Reshaping an antibody against an archaeal DUF424 protein

A tyrosine on one strand of the target, an archaeal DUF424 family protein, met several heavy-chain residues of the starting antibody Fv. Around it lay lysines, methionines and further aromatic rings. All structures and changes in binding described here were predicted, not measured.

Target: MYLKIHGKDGKKTVAVCDCELLGRVLFGNGMKLDLKKYAGFYKGEKTQDAALIADALLNADSANLVGERCIKIALEKGFASEENVMHIGGVPHLQIYRFSP

Starting design: VH: DVQLQESGPSLVKPSQTLSLTCSVTGDSYDFEYWSWIRKFPGNRLEYMGFVLVDMMTFYNPSLKSRISITRDTSKNQYYLDLNSVTTEDTATYYCANTKLSYWGQGTLVTVSA VL: DIVLTQSPATLSVTPGNSVSLSCRASQSVSKRLHWYQQKSHESPRLLIKYASEPMSGIPSRFSGSGSGTDFTLSINSVETEDFGMYFCQQSKNYPLTFGGGTKLEIK

Computed backbone of the complex, before any changes:
């Protein structure tokens, strides 16, 4: 999994992507997900450590996740529910927003 | 606070491209879905699609590939292009955030010869 | 697409009376059903999210209920400022879809 933390104007956005998905352009059901053009958004630290991913998500103002492995971590730790997950060409995608302290 | 404002022409001729801008100000997330919705005469609402930083898009199949939603990353602006318009595309056009909890004021676009 | 059917199309009410607006989905949307108010010349205003969760600042006379396919928006003791259009919207599947609306008008 790739983990990258973005900071702007005092807000943190966490990007997580299963490694095998970078460089792909996915299509399905009227949706397009371009992981080729936007590979740099996700491509940060490479890790398999679920605790590291969970800690990053805990401290994030928003998160953007692509792939079964990284999203399974978010669901199991209670950051989102399966109903929040979209599928594009069989690949899961998840947005998380945290606005309330 | 997030504020959204649509801008663009109020009159477009049939067969032309309808082009609108959504300007976003205030506290927004860089990686948020930005949506376009239109309201026809007679109060029917149609969800048109969204963009997430040019990385991800959704376009309603009802628009038959006439739609494009794009972003200018330098200006915090989102664009709607609707090709080959007819009088049936006359509607009030809104931009909105992911949860459809913040809406622009809307802009009426009339398609007429 | 998930079709949302709102009934009645028009609801005439005397201020002070209570009303219920119905939204029926063509398939289950779980609790991913939201209610909007739109007054003349205004943008839609989100009232109730996730079937029953009121937005901040919404008067307590508004409440929502339901899950799956059958949903209700209730307005207890209607006030003159409540007249306008009411729409339901589902967020279970794309495209997001809206109901045809219920017009709440003075009797």
């Amino acid at each position: 999994m790739y983990l990258k933390i973005h900071g702007k104007d005092g807000k943190k956005t966490v990007a997580v992507c299963d490694c095998e998905l970078l460089g792909r352009v996915l299509f399905g059901n009227g949706m397009k997900l371009d992981l080729k053009k936007y590979a740099g958004f996700y491509k940060g630290e490479k890790t398999q450590d679920a605790a590291l991913i969970a800690d990053a998500l805990l401290n994030a103002d928003s998160a953007n996740l692509v792939g079964e492995r990284c999203i399974k971590i978010a669901l199991e730790k209670g950051f989102a529910s399966e109903e929040n997950v979209m599928h594009i060409g069989g690949v899961p995608h998840l947005q998380i927003y945290r606005f309330s302290p | 606070d997030v504020q959204l404002q649509e801008s663009g022409p109020s009159l477009v001729k049939p067969s032309q491209t309808l082009s609108l801008t959504c300007s976003v100000t205030g506290d927004s997330y860089d990686f948020e879905y930005w949506s376009w919705i239109r309201k026809f005469p007679g109060n029917r609402l149609e969800y048109m699609g969204f963009v997430l930083v040019d990385m991800m898009t959704f376009y309603n199949p009802s628009l038959k590939s006439r739609i494009s939603i794009t972003r200018d990353t330098s200006k915090n602006q989102y664009y709607l292009d609707l090709n080959s318009v007819t009088t049936e595309d006359t509607a009030t056009y809104y931009c909105a955030n992911t949860k459809l909890s913040y809406w622009g004021q809307g802009t009426l676009v009339t398609v007429s010869a | 697409d998930i079709v949302l059917t709102q009934s009645p199309a028009t609801l005439s009410v005397t201020p002070g009376n209570s009303v219920s607006l119905s939204c029926r989905a063509s398939q289950s949307v779980s609790k991913r059903l939201h209610w909007y108010q739109q007054k003349s010349h205004e943008s839609p205003r989100l009232l109730i999210k996730y079937a029953s969760e009121p937005m901040s600042g919404i008067p307590s006379r508004f409440s929502g209920s339901g899950s799956g396919t059958d949903f209700t928006l209730s307005i207890n003791s209607v006030e003159t400022e409540d007249f306008g259009m009411y729409f339901c919207q589902q967020s279970k599947n794309y495209p997001l879809t809206f109901g045809g609306g219920t017009k709440l008008e003075i009797k």

Numbering is sequential along each chain. Binder residues are marked VH or VL, and unmarked residues are the target's.

VH M55W + VH F58Q likely made a far looser binder than the starting design. VH M55 had packed against L33, Y38 and Y42, and VH F58 against G30 and M31. No reliable pose emerged, so crowding by tryptophan and loss of the phenyl ring both remained possible causes.

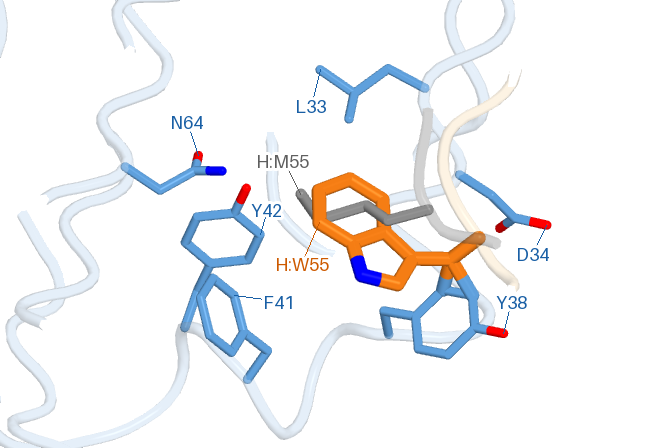
VH M55W near target L33, Y38 and Y42, with the old side chain gray, the new one orange and target residues blue. These views use one predicted model apiece and draw its polar contacts as dashes; the text counts only contacts that most of the models share.

Carrying VH D30G + VH E32F, the modelled complex appeared less stable than the starting one. Glycine gave up the salt bridge to K8, and phenylalanine only grazed Y97, where glutamate had packed. Removing two acids near a lysine plausibly cost electrostatic attraction.

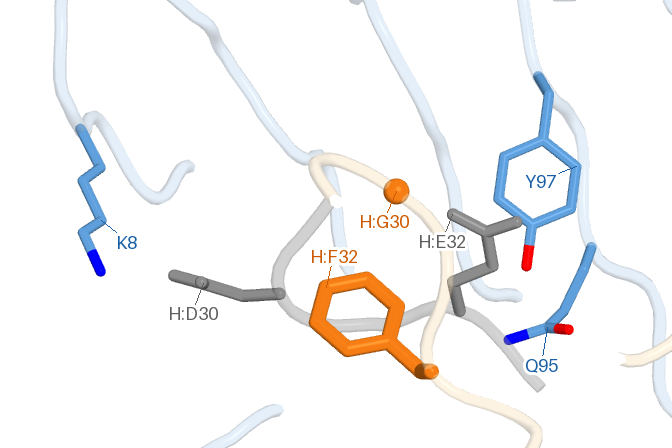
VH D30G + VH E32F with target K8, Q95 and Y97.

The binder with VH S28K + VH F58V showed a large predicted loss of affinity. VH S28 had only brushed K11, and lysine found no lasting partner. Valine kept M31 but lost G30, and VL Y94 lost M31, suggesting that the ring had supported neighbouring packing.

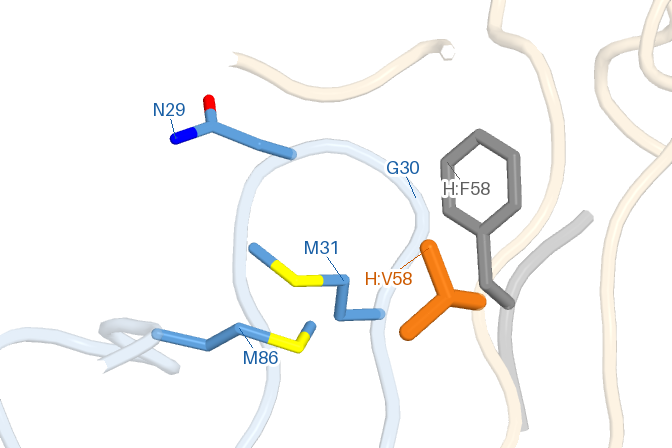
VH F58V beside target G30 and M31.

In this model, VH V53W + VL Y94Q left the binder worse at binding. Tryptophan traded valine's contacts with Y38 for packing on F41. Glutamine abandoned M31 and M86, whose nonpolar side chains probably suited the tyrosine ring better.

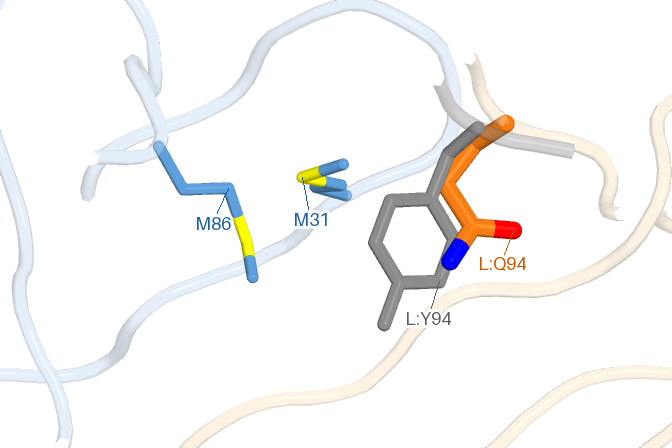
VL Y94Q with target M31 and M86.

VH L52T + VH M56D was predicted to bind far more loosely, and yielded no dependable pose. VH L52 had made only glancing contacts, whereas VH M56 had nestled among L33, M86, I88 and H93. Burying a charge in that largely hydrophobic patch was the likelier problem.

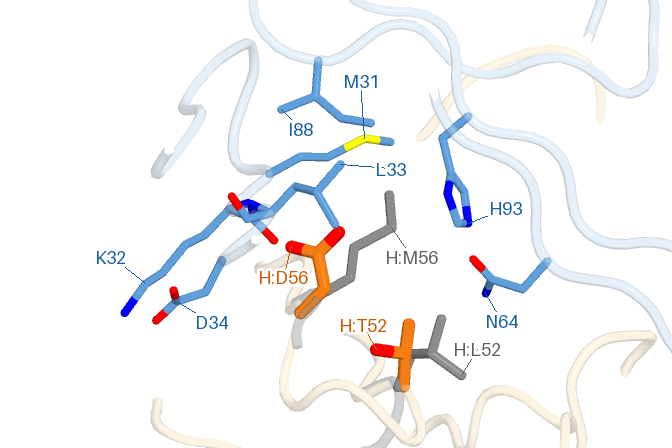
VH L52T + VH M56D, laid onto the earlier design's pose, near target L33, N64, I88 and H93.

With VH D27K + VH F58Y, the computed complex appeared about as stable as the starting one. Lysine lost only a faint contact with K11, and tyrosine covered G30 and M31 as phenylalanine had, consistent with either ring serving there.

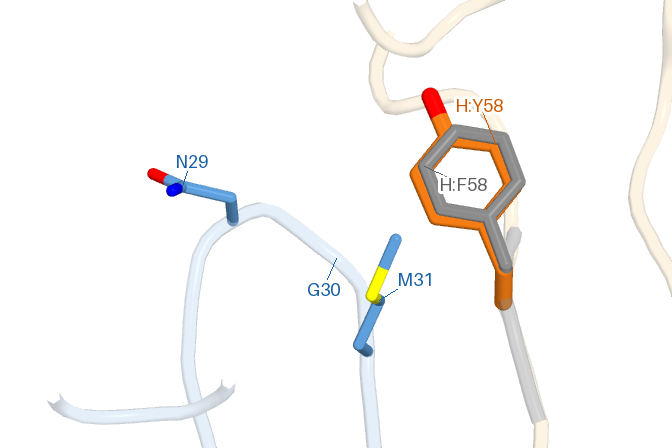
VH F58Y beside target G30 and M31.

The variant VH Y29D + VH Y59G showed a predicted drop in affinity. VH Y29 had spanned K11, D61, S62, Y97 and F99; aspartate merely skimmed S62 and Y97, and may have been repelled by D61. Glycine kept the hydrogen bond to G30, which needed only backbone atoms.

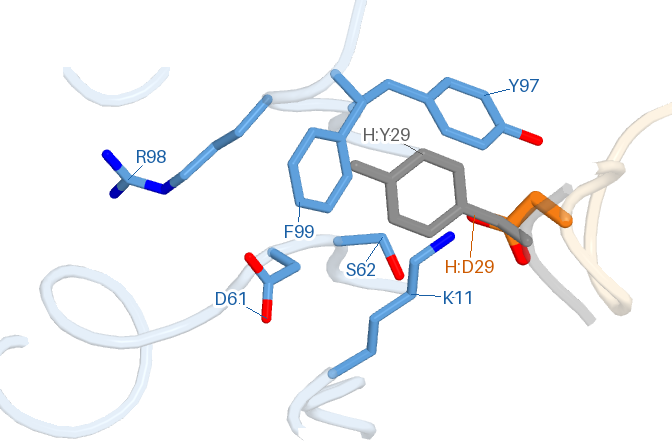
VH Y29D near target K11, D61, Y97 and F99.

VH D30N + VH L52V left the binder worse at binding in the model. Asparagine still lay against K8 but, being neutral, could not form the salt bridge. Valine lost leucine's light contacts with N64, H93 and Q95, so either mutation could have contributed.

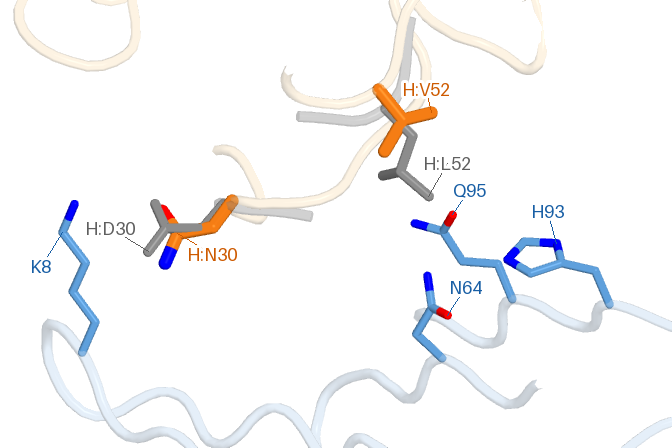
VH D30N + VH L52V with target K8, N64, H93 and Q95.

VH V53A + VH M55G likely made a tighter binder, and became the best design so far. Alanine packed on F41 instead of Y38, while glycine gave up methionine's packing and its backbone hydrogen bond with D34. Between them, VH D54 left Y38 to pack on F41 and hydrogen-bond to Y42. The smaller residues apparently let the loop settle differently, though neither could be credited alone.

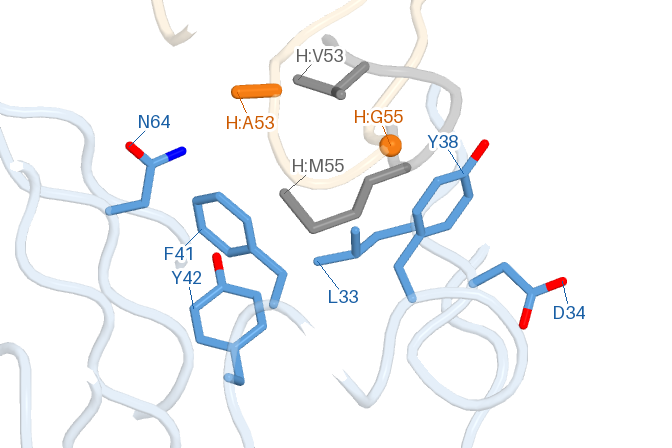
VH V53A + VH M55G near target L33, Y38, F41 and Y42.

Carrying VH D30T + VH L52Y, the predicted complex looked less stable than the best design so far. Threonine replaced the K8 salt bridge with a hydrogen bond. Tyrosine gained packing and hydrogen bonds at N64 and Q95, but VH Y29 lost Y97 and VL Y94 lost M86. The new contacts apparently did not repay these losses.

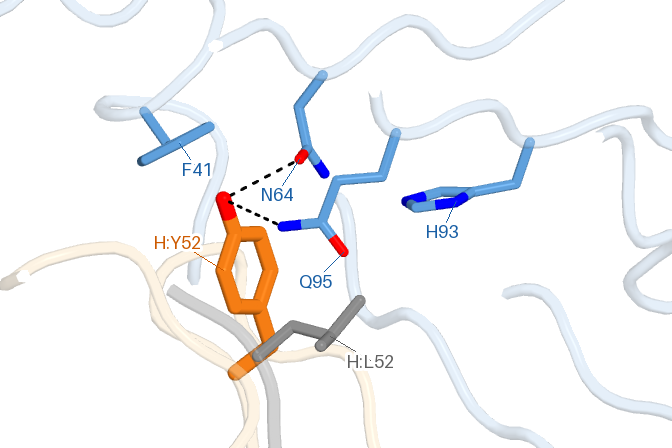
VH L52Y near target N64, H93 and Q95.

Against the best design so far, VH D27F + VH F58L showed a large loss of computed affinity. VH D27 had by then formed a salt bridge with K11, which phenylalanine reduced to packing. Leucine, like valine earlier, reached M31 but not G30, again hinting that a flat ring fitted best over this glycine.

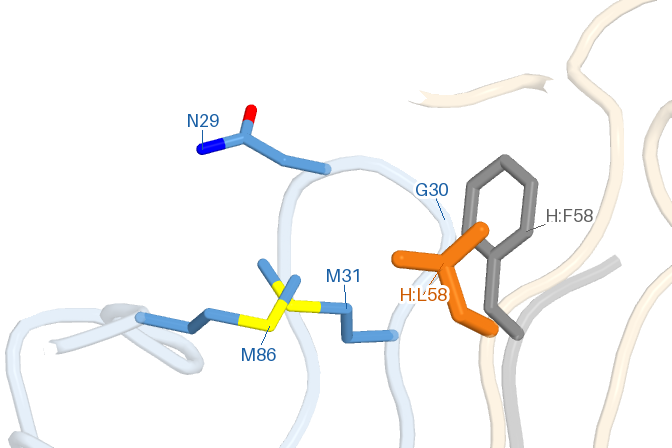
VH F58L beside target G30 and M31.

In this model, VH G55L + VH K99L left the binder much worse at binding. The leucine at VH 55 recovered methionine's old contacts, but the pose shifted and VH D54 lost F41 and Y42. At VH 99, a faint contact with Y97 disappeared. Refilling VH 55 seemed to undo the loop's rearrangement.

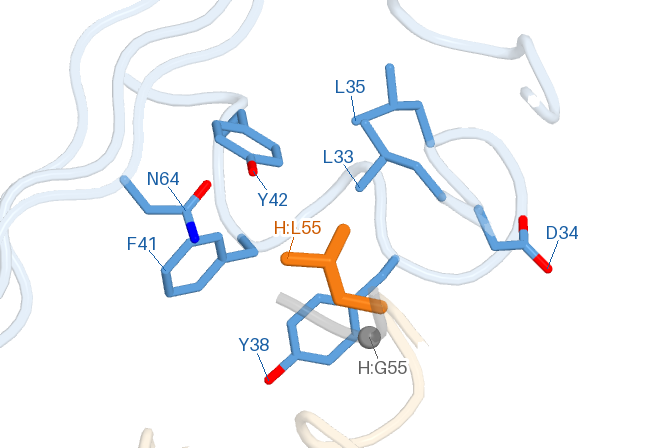
VH G55L near target L33, D34, Y38 and Y42.

VH Y33N + VH K99R was predicted to make a tighter binder, and was carried forward as the best design so far. Asparagine exchanged tyrosine's packing on Q95 for a hydrogen bond to Y97. Arginine, longer than lysine and richer in donors, packed on Y97 and P101 and hydrogen-bonded to the F99 backbone. VH T98 also regained its bond to Y97. Together these plausibly outweighed the packing that VH Y29 and VH E32 lost there.

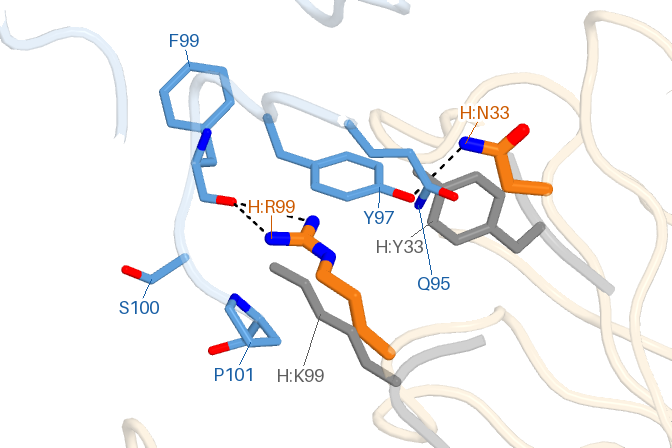
VH Y33N + VH K99R with target Q95, Y97, F99 and P101.

With VH Y29T + VL S30G, the modelled complex appeared about as stable as the best design so far, which was retained. Threonine kept F99 while losing K11 and D61, and glycine dropped a marginal contact with E83. The large ring thus seemed dispensable in this background.

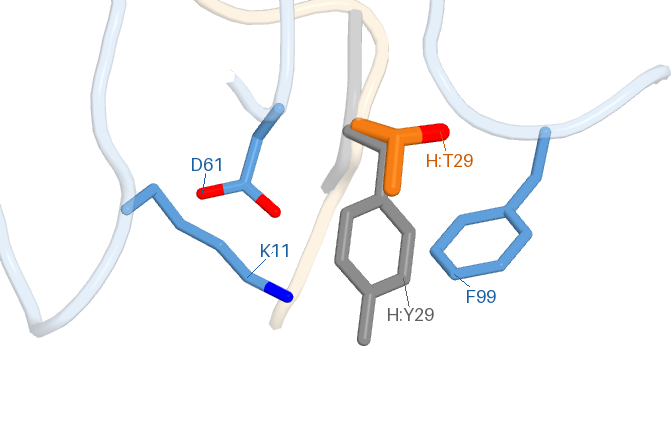
VH Y29T near target K11, D61 and F99.

The binder carrying VH F31I + VH L52G showed lower predicted affinity. Isoleucine packed on T13 and S62, which phenylalanine had only brushed, but glycine lost Q95. VH N33 switched to Q95 and VH T98 also released Y97, so disrupted hydrogen bonding to that tyrosine may have been the cost.

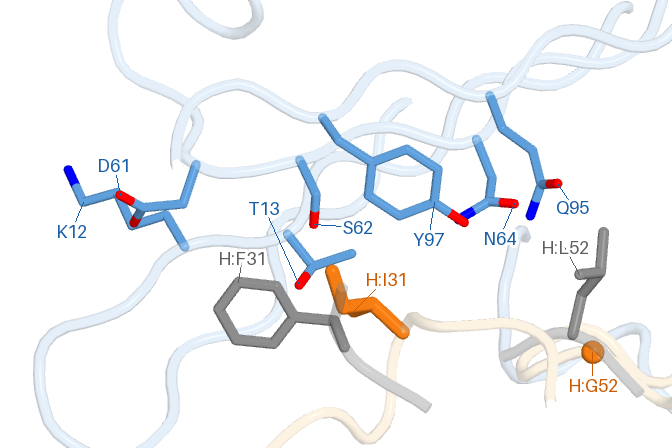
VH F31I + VH L52G with target T13, S62, Q95 and Y97.

VH N33F + VH M56N left the binder far worse at binding in the model. Phenylalanine packed on M86 and Q95 but could not hydrogen-bond to Y97. Asparagine at VH 56 kept L33 and reached Y38 and the D34 backbone, but left M31, M86, I88 and H93. The pose shifted and VH T57 lost its backbone bond with K32, suggesting that methionine had anchored the loop.

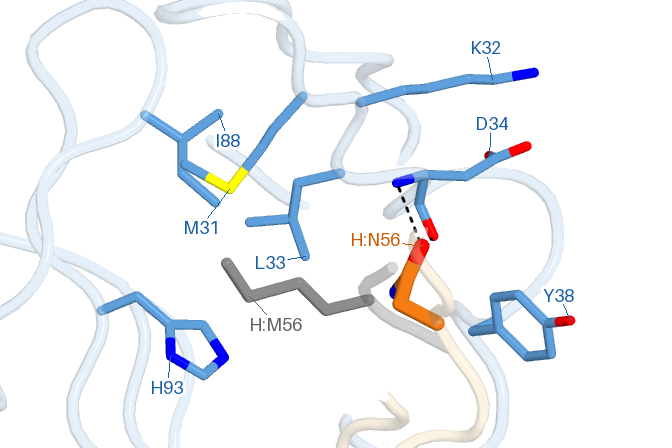
VH M56N near target M31, L33, I88 and H93.

VH G55L + VL Y94F likely made a far looser binder. Leucine packed on Y38, which glycine had only grazed, and phenylalanine kept tyrosine's contacts with M31 and M86. These contacts did not explain the drop, although VH G55L had now accompanied a large predicted loss with different partners.

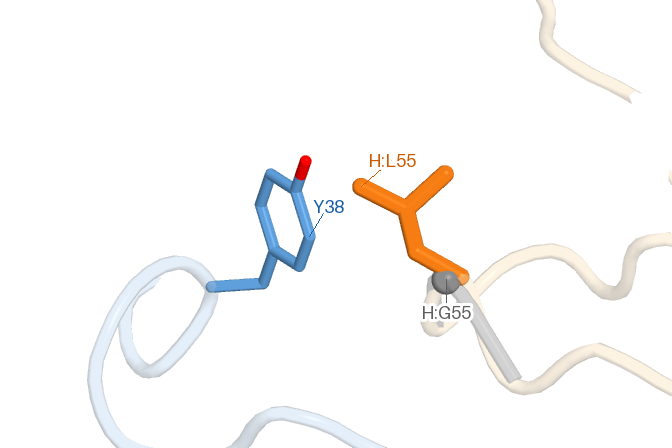
VH G55L beside target Y38.

The best design overall carried VH Y33N + VH V53A + VH M55G + VH K99R, and was predicted to bind far better than the start, with a confidently modelled interface.

Final design: VH: DVQLQESGPSLVKPSQTLSLTCSVTGDSYDFENWSWIRKFPGNRLEYMGFVLADGMTFYNPSLKSRISITRDTSKNQYYLDLNSVTTEDTATYYCANTRLSYWGQGTLVTVSA VL: DIVLTQSPATLSVTPGNSVSLSCRASQSVSKRLHWYQQKSHESPRLLIKYASEPMSGIPSRFSGSGSGTDFTLSINSVETEDFGMYFCQQSKNYPLTFGGGTKLEIK

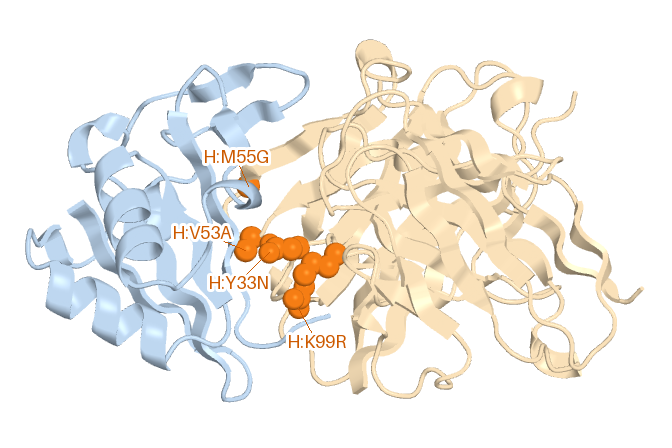
The whole final complex, with the target pale blue, the binder pale orange and side chains that differ from the start as orange spheres.

Because mutations came in pairs, the preferences at single positions remained inferences. The predictions favored a hydrophobic anchor, VH M56, among M31, L33, M86, I88 and H93, flanked by aromatic rings at VH 58 and VL 94, with VH T57 and VH Y59 bonding to the backbone of K32 and G30. Near F41 and Y42 they favored small residues at VH 53 and VH 55, leaving room for VH D54 to hydrogen-bond. Y97 was best served by polar partners at VH 33 and VH 98, with VH R99 extending to F99 and P101.

The predictions also favored keeping acids near K8 and K11. Every variant replacing VH D30 fared worse, although VH E32 held the K8 salt bridge in the final model. The changes to avoid were polar or charged residues at VH 56, nonaromatic residues at VH 58, bulk at VH 55, and new contacts gained at the expense of the hydrogen bonds to Y97.